Researcher: The target is an AsmA family protein from Alphaproteobacteria: MSRAAQSSAPRPLGPPAARFRTQIDAAIVDGVNISDMTLRLTLTDLTKLKRDATVPLADISFTGGVMRYLGVKVEQGGVTESVLDRGAA

The starting antibody Fv, numbered sequentially along each chain, is: VH: EVQLVQSGAEVKKPGSSVKVSCKASGYTSTDYYIHWVRQAPGQGLEWIGEIHPELVEIKYNQKFKDRATLTVDKSTSTAYMELSSLRSEDTAVYYCARDNDDLFFQVLAVWGQGTLVTVSS VL: DIQMTQSPSSVSASVGDRVTITCKASQSINTRLAWYQQKPGKSPKLLIYKASTLQSGVPSRFSDSGSGTDFTLTISSLQPEDFATYFCQQFYSDPLTFGGGTKVEIK

Predicted complex (target, then binder):
Amino acid sequence: MSRAAQSSAPRPLGPPAARFRTQIDAAIVDGVNISDMTLRLTLTDLTKLKRDATVPLADISFTGGVMRYLGVKVEQGGVTESVLDRGAA
Amino acid sequence: EVQLVQSGAEVKKPGSSVKVSCKASGYTSTDYYIHWVRQAPGQGLEWIGEIHPELVEIKYNQKFKDRATLTVDKSTSTAYMELSSLRSEDTAVYYCARDNDDLFFQVLAVWGQGTLVTVSS
Amino acid sequence: DIQMTQSPSSVSASVGDRVTITCKASQSINTRLAWYQQKPGKSPKLLIYKASTLQSGVPSRFSDSGSGTDFTLTISSLQPEDFATYFCQQFYSDPLTFGGGTKVEIK
Repeated sequence: MSRAAQSSAPRPLGPPAARFRTQIDAAIVDGVNISDMTLRLTLTDLTKLKRDATVPLADISFTGGVMRYLGVKVEQGGVTESVLDRGAA
Repeated sequence: EVQLVQSGAEVKKPGSSVKVSCKASGYTSTDYYIHWVRQAPGQGLEWIGEIHPELVEIKYNQKFKDRATLTVDKSTSTAYMELSSLRSEDTAVYYCARDNDDLFFQVLAVWGQGTLVTVSS
Repeated sequence: DIQMTQSPSSVSASVGDRVTITCKASQSINTRLAWYQQKPGKSPKLLIYKASTLQSGVPSRFSDSGSGTDFTLTISSLQPEDFATYFCQQFYSDPLTFGGGTKVEIK
């Protein structure tokens, strides 16, 4: 696959923090409970989220050893690309 | 037990290079950045740079960019810092350190024991 | 680079004294500041980060305050084991930078 074809493929739409805020907000509008959601992140996206200085510290917690972003559980791995798992509801 | 164990003290001549090792154990070393920090005798702390073992993302303090080289060997969970063109002012204790456990900040919660590098003619 | 200016450079104090150390950033770092303690011949030890989060095992006599550019570390009642050098560190942007240190000495 050439570089030109690669450049027309899907591109990252900004920092992980902004991308996932947008997806979480959309899920909330669709009636999904925050407690049912899980962010399943690649190592790259998790690392960038953890180091994004523009993210208010109040938006991230480690309660009970579980990382949360905007109240949504964050898990590393098991994916080839990061996804918001909205759960069964 | 989370541990960072560094190589032993070194005495070097000006113009030579030094390579300090930092072996990680007790955690998944590919999940965290390893930072390198030095402290000249009686002085403060100076950040040299950081490397992510899995992402192979490397950042240097610009002061060291032309002389410092950070590498990792994932198979041995060992990070390395090499400093070239040594001068007497490079005499310092060199530390490796890891980001905070279970947190997402660049705070240095786990430190190696330090490696004294002495540069003298 | 964000410069961290620490004061005083040293302080002489007695057991039981209240000690206050200040750290000023050259630009706003929000609350992304950490404090370290270092005893002679030892590695630095993380004390506090993100304004008032004590690292596990750190005594409650240590506290910090501040936001933006001006930060303080307070030891409410100095103990013999607290005679050490203290450093602040910003983690807002690369490169990570440290204050010049404050040596707390026995009076």

Modeller: The structures are modelled, so every effect on binding is a prediction, not a measurement.

Researcher: What comes of heavy-chain phenylalanine 105 to glutamate and glutamine 106 to aspartate?

Modeller: The pair is predicted to diminish binding. In the starting design, our parent, these CDR-H3 residues respectively graze target Lys50 and rest against Arg51. The variant cannot be placed reliably, so contacts do not explain why acids fare poorly here.

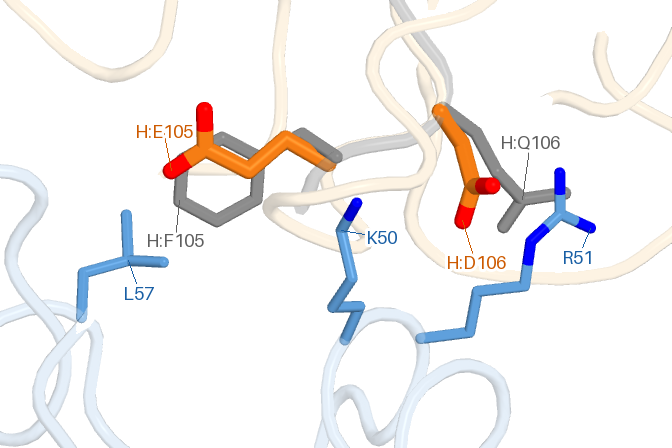
Heavy-chain phenylalanine 105 to glutamate and glutamine 106 to aspartate, overlaid on the parent's pose, with old side chains gray, new ones orange and target Lys50, Arg51 and Leu57 blue. Only one of the repeated predictions is pictured each time, with dashes for its possible hydrogen bonds; the discussion ignores those that don't recur across predictions.

Researcher: And heavy-chain phenylalanine 104 to tyrosine, with light-chain asparagine 30 to serine?

Modeller: This too is predicted to diminish binding. Heavy-chain Phe104 nestles against target Lys50, Leu57 and Ile60, while light-chain Asn30 skims target Ala53. A hydroxyl may suit that largely greasy patch poorly, but the new arrangement is uncertain.

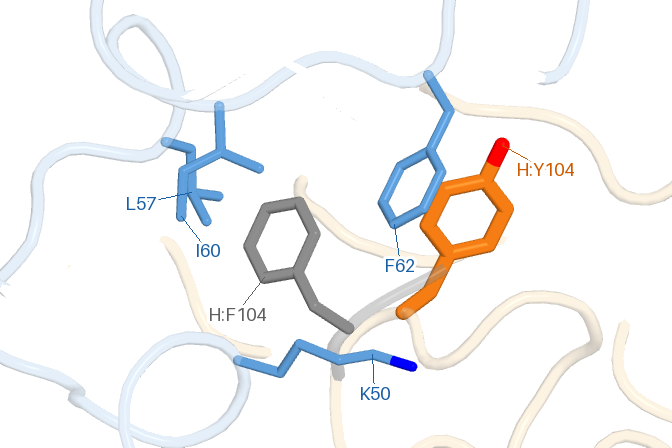
Heavy-chain phenylalanine 104 to tyrosine, overlaid near target Lys50, Leu57 and Ile60.

Researcher: What about heavy-chain leucine 103 to tyrosine and phenylalanine 105 to tyrosine?

Modeller: Binding is predicted to diminish. Heavy-chain Leu103 lies against target Phe62, and heavy-chain Phe105 hardly reaches the target. Without a dependable model of the complex, neither tyrosine can be singled out.

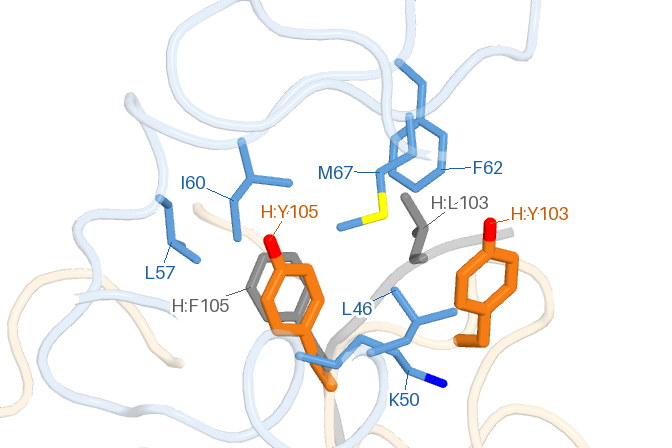
Heavy-chain leucine 103 and phenylalanine 105 to tyrosines, near target Lys50 and Phe62.

Researcher: Heavy-chain aspartate 31 to tyrosine, with light-chain tyrosine 92 to leucine?

Modeller: Predicted binding is essentially unchanged, so the parent stays. Heavy-chain Asp31 only brushes target Gln76; tyrosine hydrogen-bonds to it and meets Leu43 and Leu46. Light-chain Leu92 retains contact with target Ala53. Light-chain Asp94 gains a salt bridge to target Arg51, but heavy-chain Leu103 leaves target Phe62, perhaps offsetting the gains.

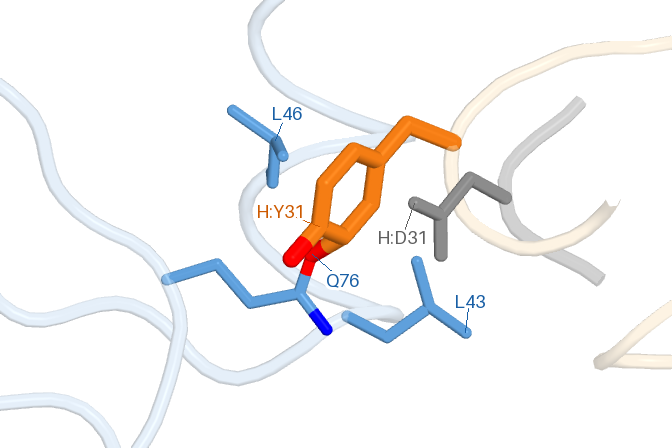
Heavy-chain aspartate 31 to tyrosine, near target Leu43, Leu46 and Gln76.

Researcher: How do heavy-chain leucine 55 to phenylalanine and phenylalanine 104 to valine fare?

Modeller: They are predicted to diminish binding. Leu55 in CDR-H2 fits against target Leu43, Thr44 and Thr47 on a helix. A ring could crowd that spot, or valine could underfill the target's Leu57 and Ile60 patch, though the variant's placement is unresolved.

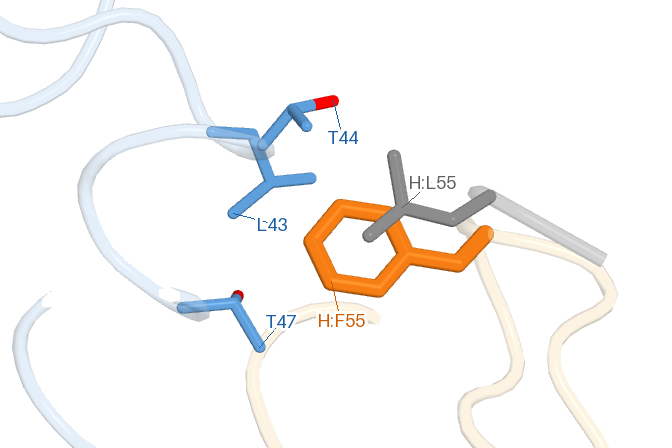
Heavy-chain leucine 55 to phenylalanine, near target Leu43, Thr44 and Thr47.

Researcher: And heavy-chain phenylalanine 105 to glycine, with light-chain threonine 31 to aspartate?

Modeller: This is predicted to boost binding and becomes the parent. Glycine only skims target Lys50 and Arg51, but the ring offered little contact anyway. Light-chain Asp31 settles against target Leu57, which threonine merely grazed, and heavy-chain Leu103 reaches target Ile60. Either substitution might let the loops seat better.

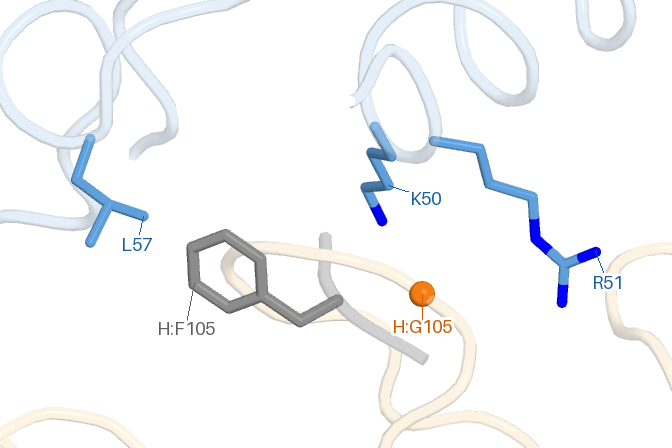
Heavy-chain phenylalanine 105 to glycine, near target Lys50, Arg51 and Leu57.

Researcher: What of heavy-chain leucine 55 to tyrosine and leucine 103 to alanine?

Modeller: The prediction is diminished binding. In the parent, the first leucine meets target Thr44 and Thr47, the second Ile60 and Phe62. No reliable arrangement emerges, so crowding at one and lost hydrophobic contact at the other remain guesses.

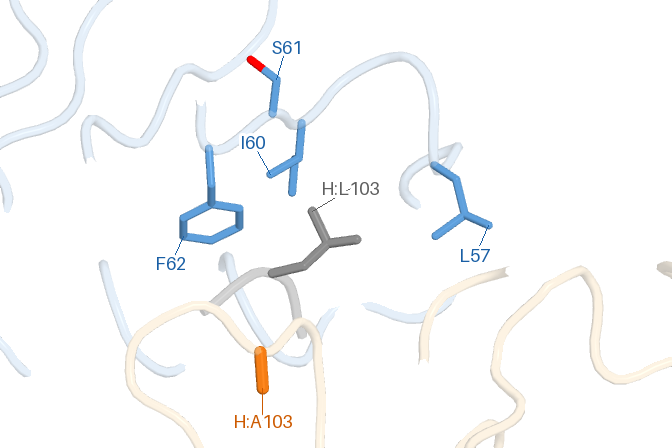
Heavy-chain leucine 103 to alanine, overlaid near target Ile60 and Phe62.

Researcher: Heavy-chain aspartate 31 to proline and tyrosine 33 to glutamate?

Modeller: Predicted binding holds steady, and the parent is kept. Proline meets target Leu43, while glutamate forms a salt bridge with target Arg51 but gives up tyrosine's contact with Thr47. Heavy-chain Asp99 switches from target Arg51 to Lys50, and heavy-chain Gln106 leaves that arginine, suggesting contacts are mostly traded.

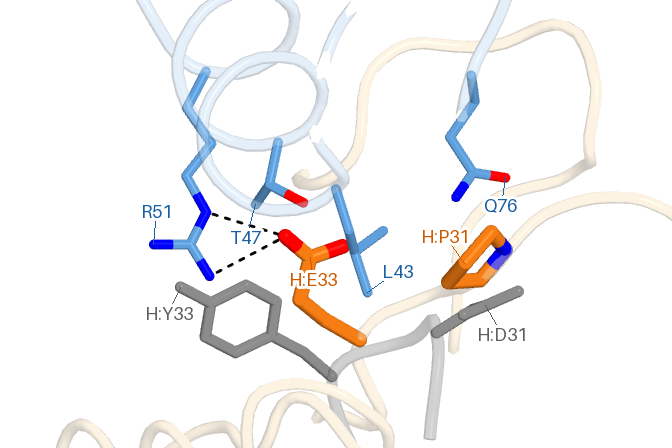
Heavy-chain aspartate 31 to proline and tyrosine 33 to glutamate, near target Leu43, Thr47 and Arg51.

Researcher: What happens with light-chain arginine 32 to phenylalanine and tyrosine 92 to leucine?

Modeller: Binding is predicted to diminish sharply, with no trustworthy placement. Light-chain Arg32 hydrogen-bonds to the target backbone at Asp52 and Val55, which phenylalanine's side chain cannot do. Since the leucine appeared in a neutral trial, losing arginine is the likelier cause.

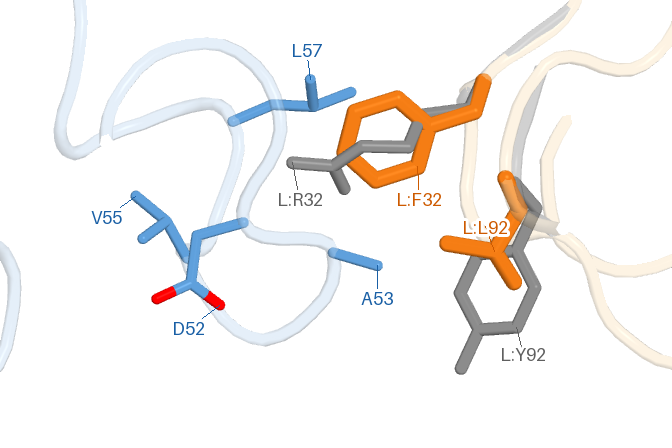
Light-chain arginine 32 to phenylalanine and tyrosine 92 to leucine, overlaid near target Asp52, Ala53 and Val55.

Researcher: And heavy-chain glutamate 54 to arginine, with light-chain asparagine 30 to aspartate?

Modeller: Together they are predicted to diminish binding greatly. The glutamate leans on target Leu43, and the asparagine brushes target Ala53. Both substitutions alter charge, but these modest contacts do not explain the loss, and the new ones are uncertain.

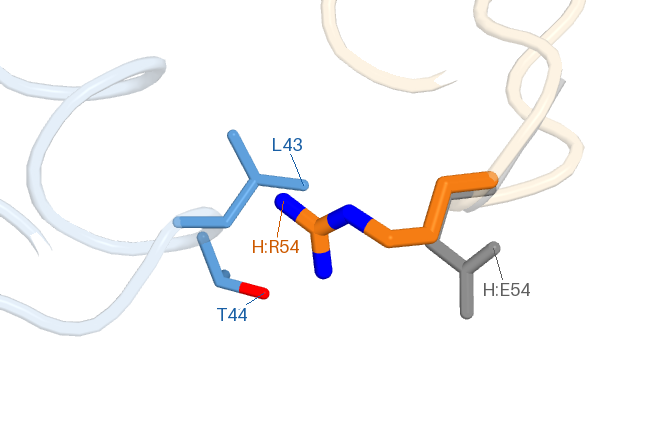
Heavy-chain glutamate 54 to arginine, overlaid near target Leu43 and Thr44.

Researcher: Heavy-chain glutamate 54 to aspartate and glycine 105 to arginine?

Modeller: That is predicted to diminish binding. The shorter acid may miss target Leu43, and arginine may be repelled by target Lys50 and Arg51, which glycine skims. The complex is too uncertain to tell.

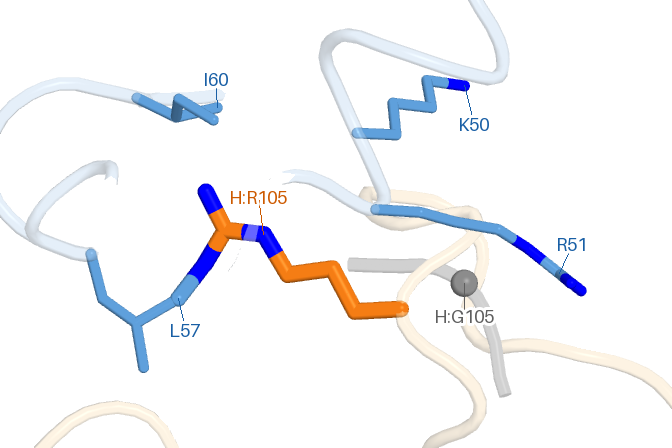
Heavy-chain glycine 105 to arginine, near target Lys50 and Arg51.

Researcher: What about heavy-chain phenylalanine 104 to isoleucine and glycine 105 to aspartate?

Modeller: They are predicted to boost binding, and both carry forward. Isoleucine keeps target Leu57 and Ile60 covered and adds Lys50. Aspartate forms salt bridges with target Lys50 and Arg51, although heavy-chain Asp99 loses its own. Light-chain Asn30 gains a hydrogen bond to the target's Ala53 backbone. Shape and charge may both contribute.

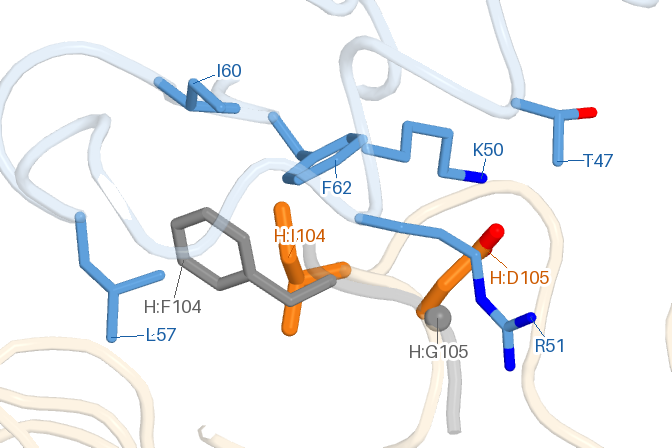
Heavy-chain phenylalanine 104 to isoleucine and glycine 105 to aspartate, near target Lys50, Arg51, Leu57 and Ile60.

Researcher: And heavy-chain aspartate 102 to methionine, with light-chain aspartate 31 to tyrosine?

Modeller: Predicted binding diminishes steeply. Methionine loosens the contact with target Phe62, and tyrosine hydrogen-bonds to the target backbone at Val55 instead of Leu57. Heavy-chain Ile104 loses target Leu57 and Ile60, which may outweigh heavy-chain Leu103 gaining target Phe62 and Met67.

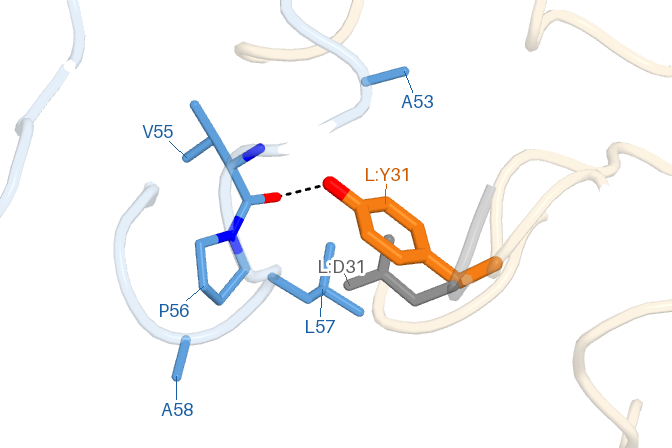
Light-chain aspartate 31 to tyrosine, near target Val55 and Leu57.

Researcher: Heavy-chain glutamate 50 to leucine, with light-chain tyrosine 92 to leucine?

Modeller: This is predicted to diminish binding severely, leaving no convincing complex. The tyrosine touches target Ala53, while the glutamate forms a salt bridge with target Arg51. Leucine cannot pair with that charge, probably the greater loss.

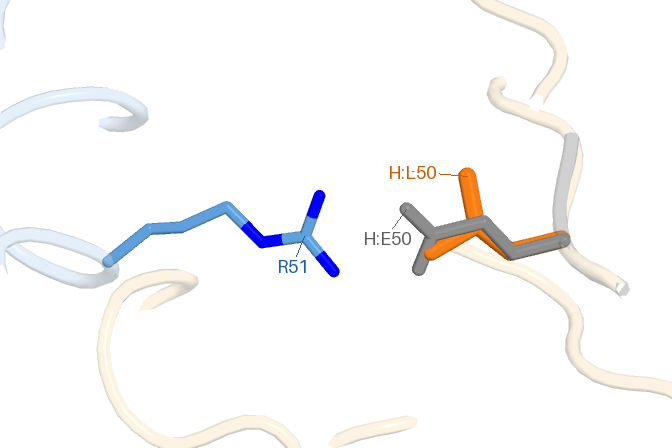
Heavy-chain glutamate 50 to leucine, overlaid near target Arg51.

Researcher: How about heavy-chain aspartate 31 to valine, with light-chain tyrosine 49 to isoleucine?

Modeller: The pair is predicted to boost binding, giving a new parent. Valine meets target Leu43, as aspartate does by this stage, and may suit that nonpolar neighbour better. Light-chain position 49, in the framework, only grazes the target either way. Heavy-chain Asp105 gains a backbone hydrogen bond with target Lys50, while light-chain Lys50 loses contact with target Leu57 and Ile60. Neither substitution can take sole credit.

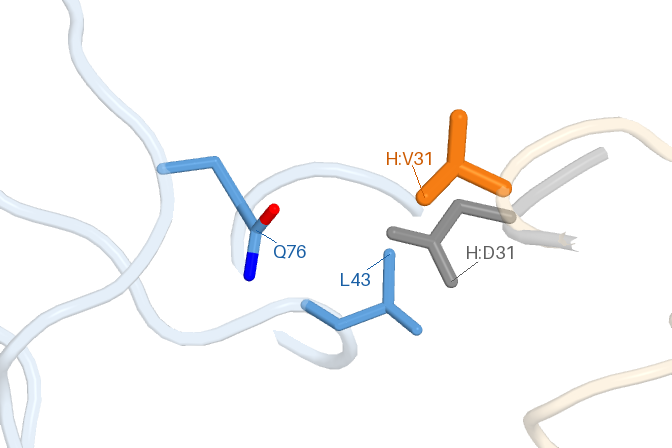
Heavy-chain aspartate 31 to valine, near target Leu43 and Gln76.

Researcher: And heavy-chain isoleucine 104 to alanine and glutamine 106 to leucine?

Modeller: Binding is predicted to diminish greatly. Leucine still meets target Arg51, but alanine gives up target Leu57 and Ile60, and two CDR-H3 backbone hydrogen bonds to target Lys50 vanish. New contacts elsewhere apparently cannot compensate.

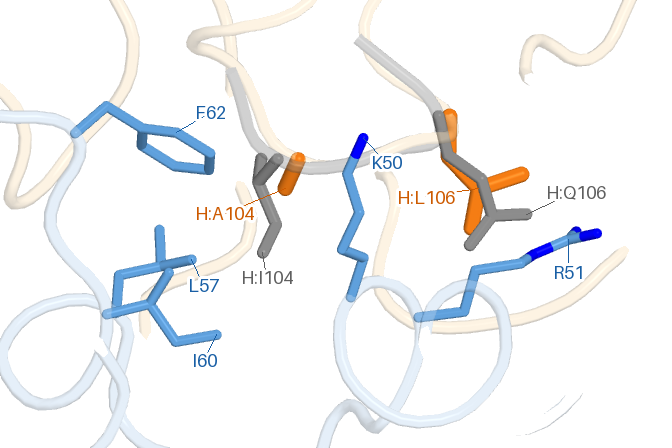
Heavy-chain isoleucine 104 to alanine and glutamine 106 to leucine, near target Lys50, Arg51, Leu57 and Ile60.

Researcher: What of light-chain arginine 32 to asparagine and aspartate 94 to serine?

Modeller: They are predicted to diminish binding sharply. The aspartate has no consistent target contact, so suspicion falls on asparagine being too short to reach the target's Asp52 and Val55 backbone. The variant's geometry remains unsettled.

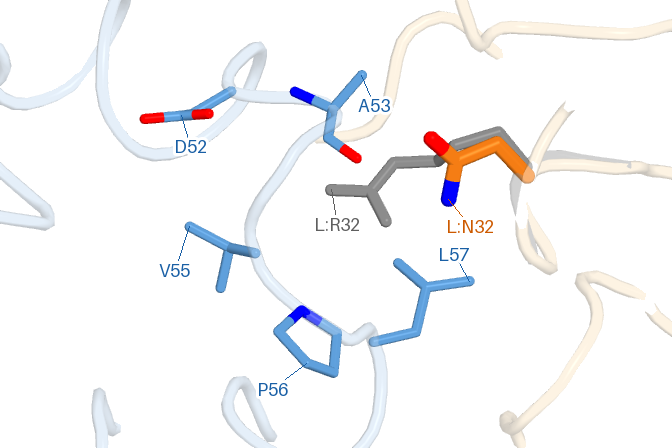
Light-chain arginine 32 to asparagine, overlaid near target Asp52 and Val55.

Researcher: Which design comes out best?

Modeller: The latest parent, with heavy-chain Val31, Ile104 and Asp105 and light-chain Asp31 and Ile49. It is predicted to bind far better than the start, with moderate confidence in its interface. Its sequence is: VH: EVQLVQSGAEVKKPGSSVKVSCKASGYTSTVYYIHWVRQAPGQGLEWIGEIHPELVEIKYNQKFKDRATLTVDKSTSTAYMELSSLRSEDTAVYYCARDNDDLIDQVLAVWGQGTLVTVSS VL: DIQMTQSPSSVSASVGDRVTITCKASQSINDRLAWYQQKPGKSPKLLIIKASTLQSGVPSRFSDSGSGTDFTLTISSLQPEDFATYFCQQFYSDPLTFGGGTKVEIK

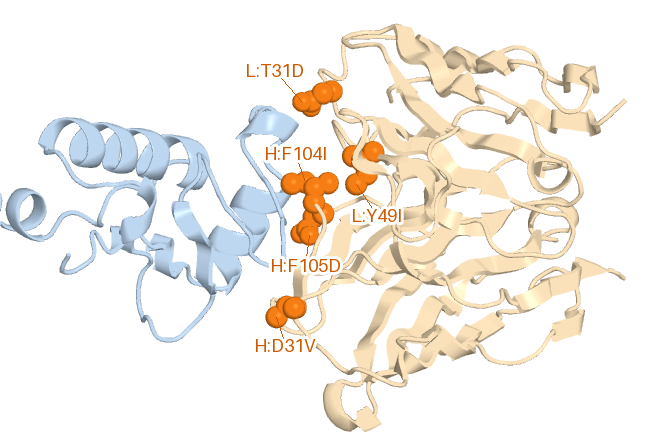
The final complex, with target pale blue, binder pale orange and side chains differing from the start as orange spheres.

Researcher: What does this target want from a binder?

Modeller: The predictions favor acids at heavy-chain 50 and 105, facing target Arg51 and Lys50 respectively, and a sizeable hydrophobic side chain such as isoleucine at heavy-chain 104, covering target Leu57 and Ile60. They favor light-chain Arg32, Asn30 and Asp31 for hydrogen bonds to the target backbone, and heavy-chain Val31, Tyr33, Glu54 and Leu55 along the target helix bearing Leu43 and Thr47. Because substitutions come in pairs, each preference is an inference. On that basis, avoid aromatics at heavy-chain 55, small side chains at 104, positive charge at 105, and replacing heavy-chain Glu50 or light-chain Arg32.